Antibody Fv variants against ribonuclease VapC

The target is the bacterial ribonuclease VapC: MTLLDTHVILWWQAVDDRLSARARREIERAERILISPVSLWEIVLLVDKGRVRLDRDIFVWTQDFLAGERVELAELTPTAAVAAGLLPGLGFVGDPADAMLYATARERGVPLISKDTRIRSFAAARRDLRAIW

The starting Fv, numbered sequentially along each chain: VH: EVQLQESGPSLVKPSQTLSLTCSVTGDSIIKDGWSWIRKFPGNKLEYMGYIYTRGRIHYHPSLKSRISITRDTSKNQYYLQLNSVTTEDTATYYCARDLYEYWGQGTSVTVSS VL: DIVLTQSPATLSVTPGDSVSLSCRASQSVIGSLHWYQQKSHESPRLLIKYAFIRESGIPSRFSGSGSGTDFTLSINSVETEDFGMYFCQQGFSSTLTFGGGTKLEIK

All structures here are modelled, so every binding effect is a prediction rather than a measurement.

Heavy-chain D27I + light-chain S32N is a large predicted loss for binding against the starting design. D27 has no stable target contact, while S32, in CDR-L1, hydrogen-bonds to target D57 and rests against F59. Asparagine may fit that spot poorly, but the variant cannot be placed reliably, and neither substitution is tested alone.

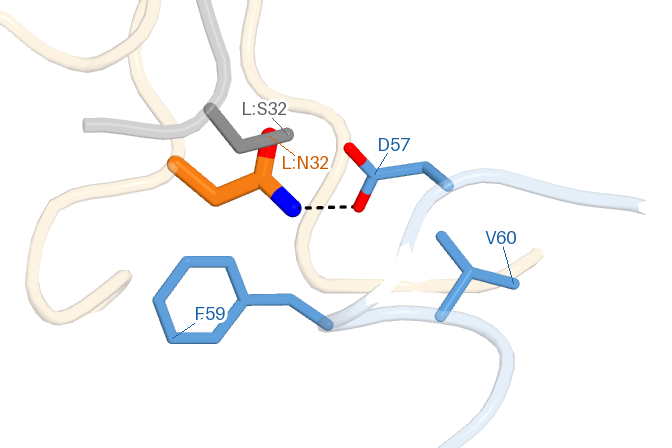
Light-chain S32N beside target D57, F59 and V60, with the old side chain gray, the new one orange and target residues blue. Here and below, any dashes link polar atoms that lie close in one sampled model; a bond that most other predictions lack is treated as absent in the text.

With light-chain H34S + G91L, binding is predicted to be looser than in the starting design. H34 hydrogen-bonds to target D57, and G91, in CDR-L3, skims D57, F59 and V60. The new binding geometry is uncertain, but serine may fall short of D57, and leucine may crowd the site.

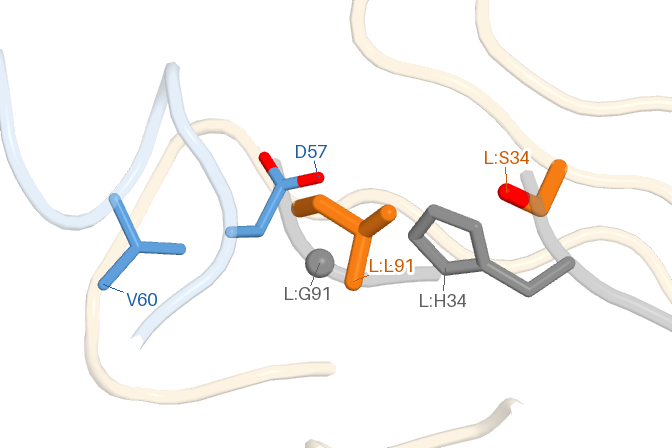
Light-chain H34S + G91L with target D57 and V60.

Heavy-chain D32E + R97E + light-chain F92S is computed to bind far worse. D32 forms a salt bridge with target R53, R97 lies against R53 despite their shared charge, and F92 covers target F59. No dependable model emerges, so any benefit of reversing the charge could be masked by the lost aromatic ring or a shifted salt bridge.

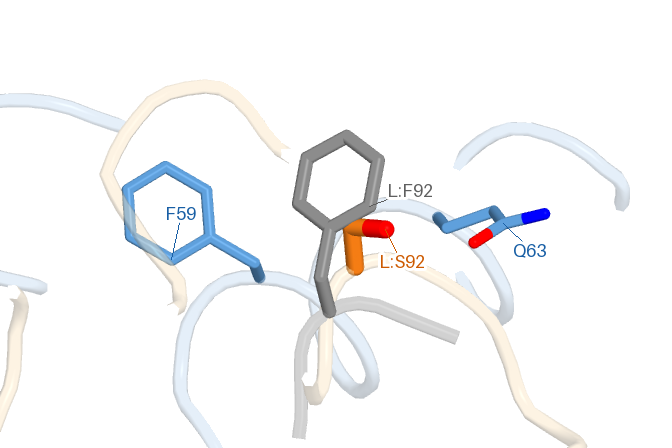
Light-chain F92S with target F59 and Q63.

What light-chain Y50F produces is much weaker predicted binding. This CDR-L2 tyrosine lies against target D57, I58 and F59 and hydrogen-bonds to the I58 backbone. The variant's placement is unresolved, but only the hydroxyl is removed, which suggests that this hydrogen bond is an important anchor.

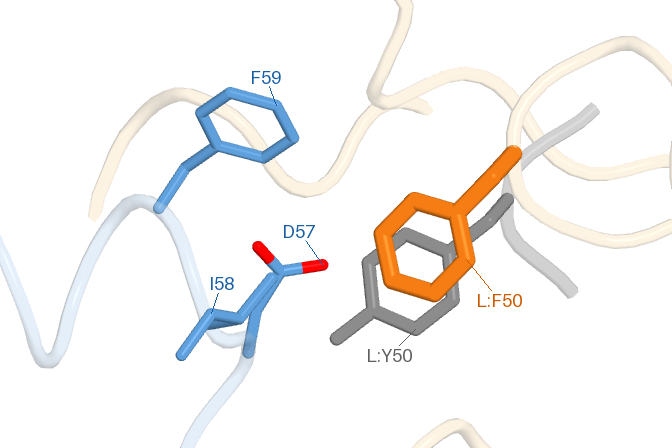
Light-chain Y50F with target D57, I58 and F59.

The heavy-chain R54K + light-chain Y50K variant, as modelled, is a weaker binder, with no trustworthy position on the target. R54, in CDR-H2, originally touches target Q13 and V15. Lysine at light-chain 50 lacks both ring and hydroxyl, again consistent with a need for tyrosine, though R54K may contribute.

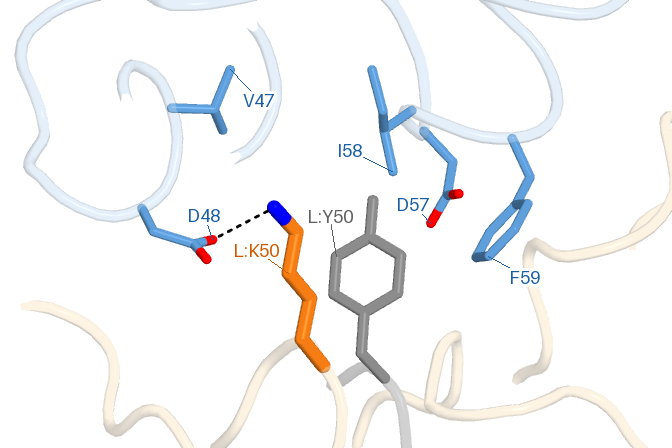
Light-chain Y50K with target V47, D48, D57, I58 and F59.

Heavy-chain G33N + Y52E + light-chain S94W sharply weakens predicted binding. Y52 sits against target D55 and R56, G33 grazes D55, and S94 grazes V60 and D64. The new contacts cannot be read with confidence. Glutamate might repel D55, or the larger residues at 33 and 94 might not fit.

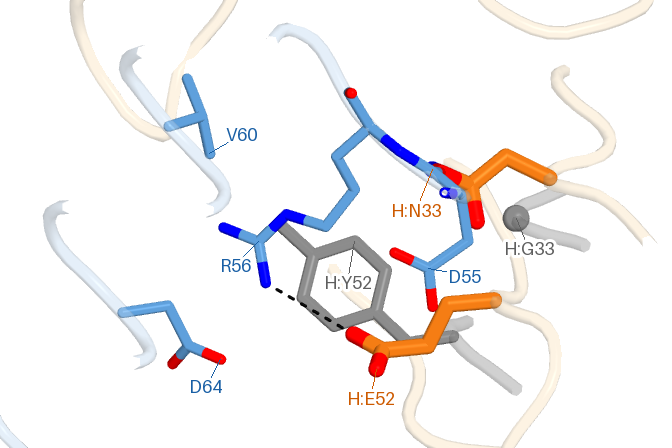
Heavy-chain G33N + Y52E with target D55, R56, V60 and D64.

Light-chain G31L + I53T is a predicted gain for binding. Position 31, in CDR-L1, only brushes target F59 before and after, and position 53, in CDR-L2, makes no lasting contact, so the contacts do not explain the result. Both substitutions are carried forward.

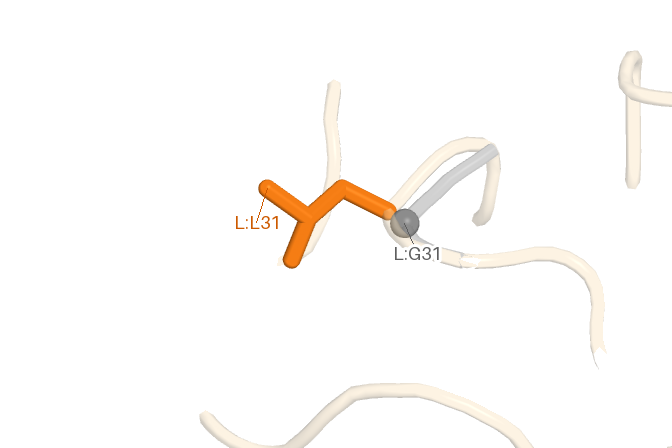
Light-chain G31L, with no target residue near enough to draw.

Heavy-chain G33H + R56K is expected to bind more loosely than the best design so far. Histidine presses against target D55, and light-chain L31 and Y50 gain contacts, but the salt bridge from heavy-chain R56 to target D64 disappears. Lysine keeps the charge yet may lack arginine's reach; crowding at 33 is another possible cause.

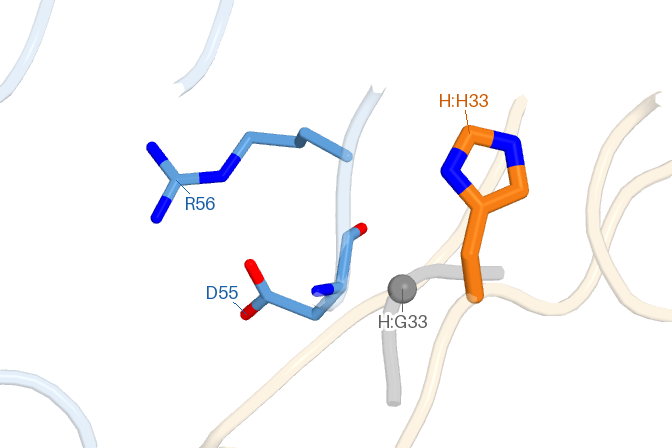
Heavy-chain G33H with target D55 and R56.

For heavy-chain T53F, computed binding is about equal to that of the best design so far. The CDR-H2 threonine's side-chain hydrogen bond to target D55 goes, as does a salt bridge from heavy-chain D27 to target R53. Phenylalanine keeps the backbone hydrogen bond to D55 and settles against Q13, A14 and V15, which may compensate. Threonine is retained.

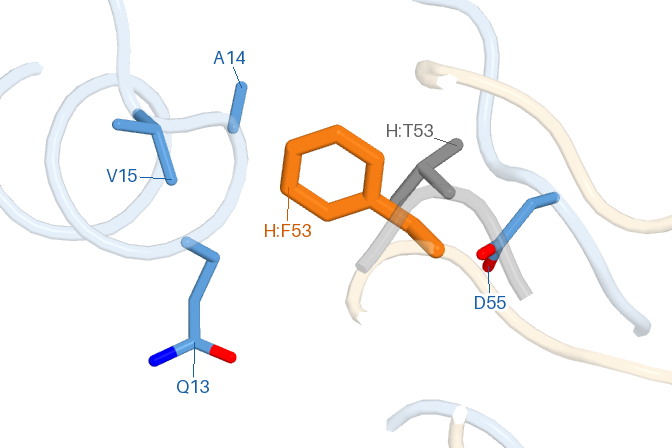
Heavy-chain T53F with target Q13, A14, V15 and D55.

What light-chain L96Y produces is tighter predicted binding. The CDR-L3 leucine hardly reaches target V60, whereas tyrosine lies against D57 and hydrogen-bonds to its backbone. A longer side chain with a polar tip seems to suit this exposed backbone. Target R53 also switches salt-bridge partners, from heavy-chain D27 to E101. Y96 is kept.

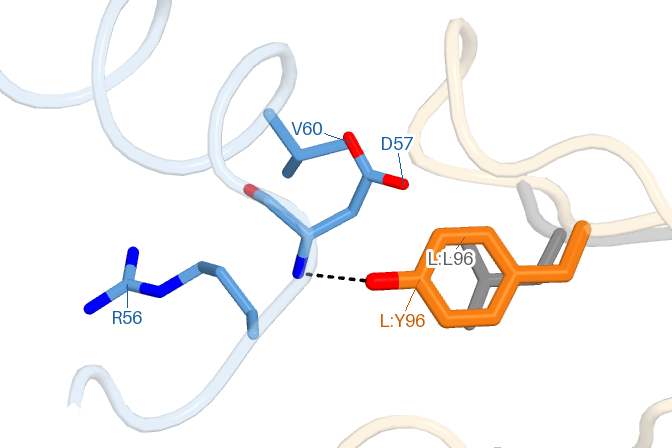
Light-chain L96Y with target R56, D57 and V60.

The heavy-chain D98S + L99N variant, as modelled, is a stronger binder. In CDR-H3, position 98 trades a salt bridge with target R53 for contact with D55, while position 99 eases off D57 and just brushes L54, R56 and D57. R53 returns from heavy-chain E101 to D27 and gains contact with heavy-chain R97. Removing a negative charge near D55 may help, though the substitutions are not separated. Both are carried forward.

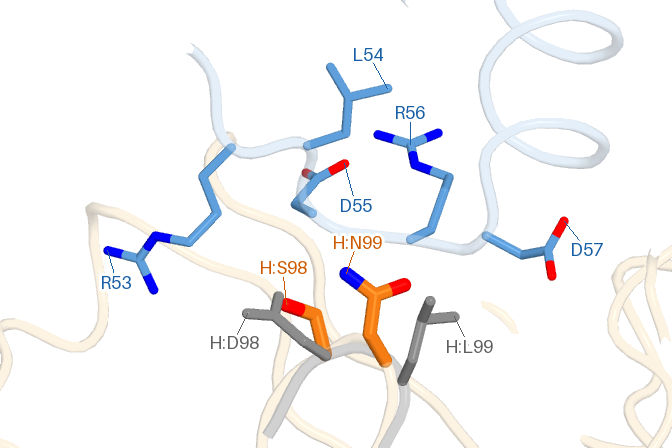
Heavy-chain D98S + L99N with target R53 through D57.

Heavy-chain R54Q + light-chain F92Y has essentially no effect on predicted binding. Glutamine exchanges contact with target V15 for a hydrogen bond to the Q13 backbone. Tyrosine preserves the contact with F59 and the backbone hydrogen bond to Q63, while light-chain Y96 loses contact with V60. These look like even trades, and neither substitution is adopted here.

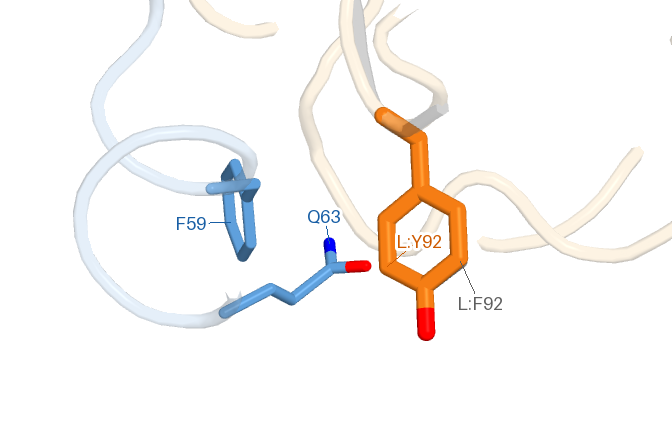
Light-chain F92Y with target F59 and Q63.

Light-chain G91D + F92L is a large predicted loss for binding. The complex is too uncertain to show new contacts. Aspartate would put a negative charge near target D57, and leucine removes the ring that meets F59, so either could be responsible.

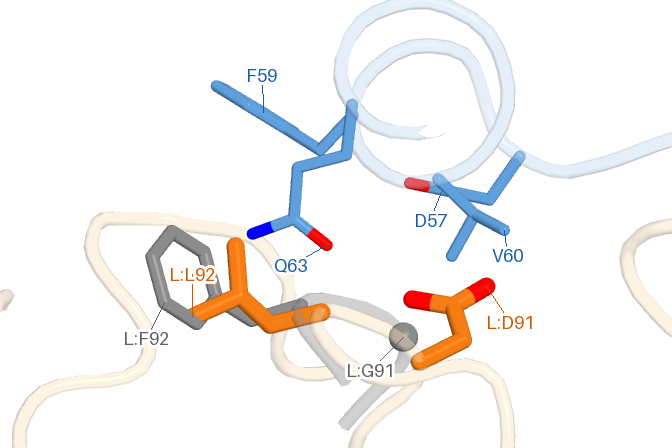
Light-chain G91D + F92L with target D57, F59, V60 and Q63.

With heavy-chain G33R + T53L + light-chain L31I, binding is predicted to be far looser than in the best design so far. Arginine lies against target D55 and R56, and heavy-chain Y52 loses contact with D55. L53 touches A14 but, unlike F53, gives up even the backbone hydrogen bond to D55. I31 still meets F59, and light-chain Y50 gains a hydrogen bond to D57. A disrupted hold on D55, perhaps from bulk at 33, is a plausible cause.

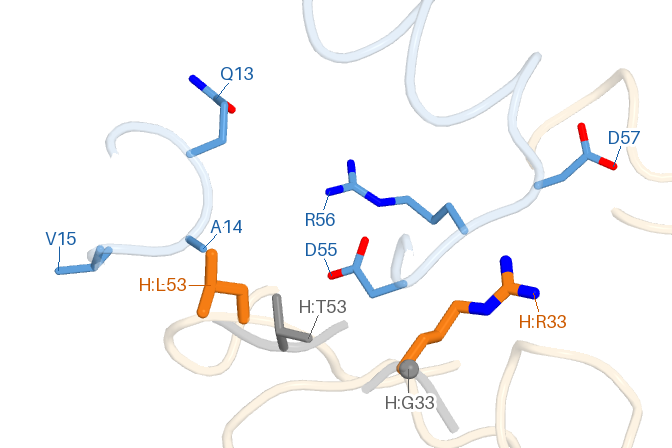
Heavy-chain G33R + T53L with target Q13, A14, V15, D55, R56 and D57.

Heavy-chain Y52V + E101D + light-chain F92Y is computed to bind better than the best design so far. Valine keeps the contacts with target D55 and R56, so a ring seems unnecessary there, and Y92 keeps those with F59 and Q63. Where E101 has no stable contact, D101 forms a salt bridge with target R53, replacing heavy-chain D27, and heavy-chain S98 gains a backbone hydrogen bond to R53. This firmer hold may explain the gain, though no single substitution can be credited. All three are kept.

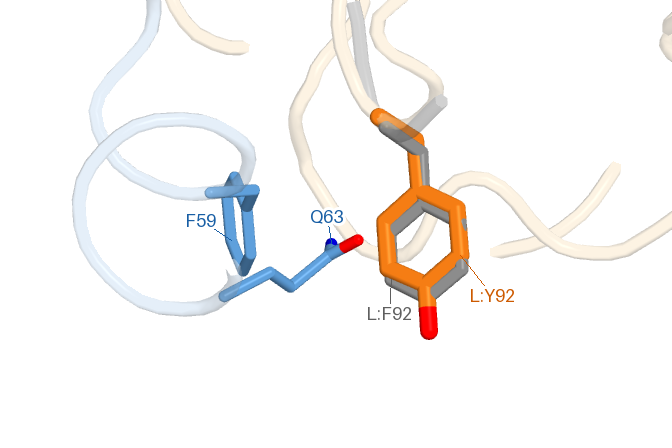
Light-chain F92Y with target F59 and Q63.

The best design overall carries heavy-chain Y52V + D98S + L99N + E101D and light-chain G31L + I53T + F92Y + L96Y. It has a confidently modelled interface and far better predicted binding than the start: VH: EVQLQESGPSLVKPSQTLSLTCSVTGDSIIKDGWSWIRKFPGNKLEYMGYIVTRGRIHYHPSLKSRISITRDTSKNQYYLQLNSVTTEDTATYYCARSNYDYWGQGTSVTVSS VL: DIVLTQSPATLSVTPGDSVSLSCRASQSVILSLHWYQQKSHESPRLLIKYAFTRESGIPSRFSGSGSGTDFTLSINSVETEDFGMYFCQQGYSSTYTFGGGTKLEIK

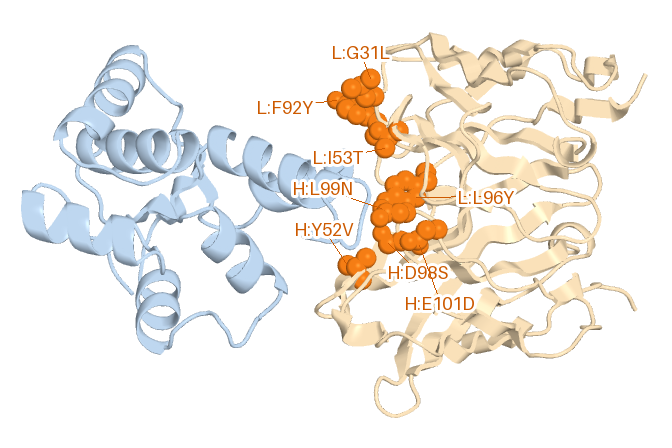
The whole final complex, with the target pale blue, the binder pale orange and side chains that differ from the start as orange spheres.

The predictions favor a binder that holds the target's R53–D57 loop mainly through polar contacts and covers F59 and V60 on the following helix with nonpolar surface. On the heavy chain, that means aspartates at 32 and 101 for target R53, small polar T53 and S98 at target D55, and arginine at 56 for target D64. Valine suffices at 52, and phenylalanine is tolerated at 53. On the light chain, S32 and H34 hydrogen-bond to D57, I30 and an aromatic residue at 92 meet F59, and tyrosines at 50 and 96 bond to the target backbone. These two tyrosines have the clearest support, each coming from a single substitution.

Above all, the predictions argue against removing the light-chain Y50 hydroxyl. More tentatively, since the evidence comes from combined substitutions, they disfavor replacing the glycines at heavy-chain 33 and light-chain 91, losing the ring at light-chain 92, and placing acidic side chains beside target D55 or D57.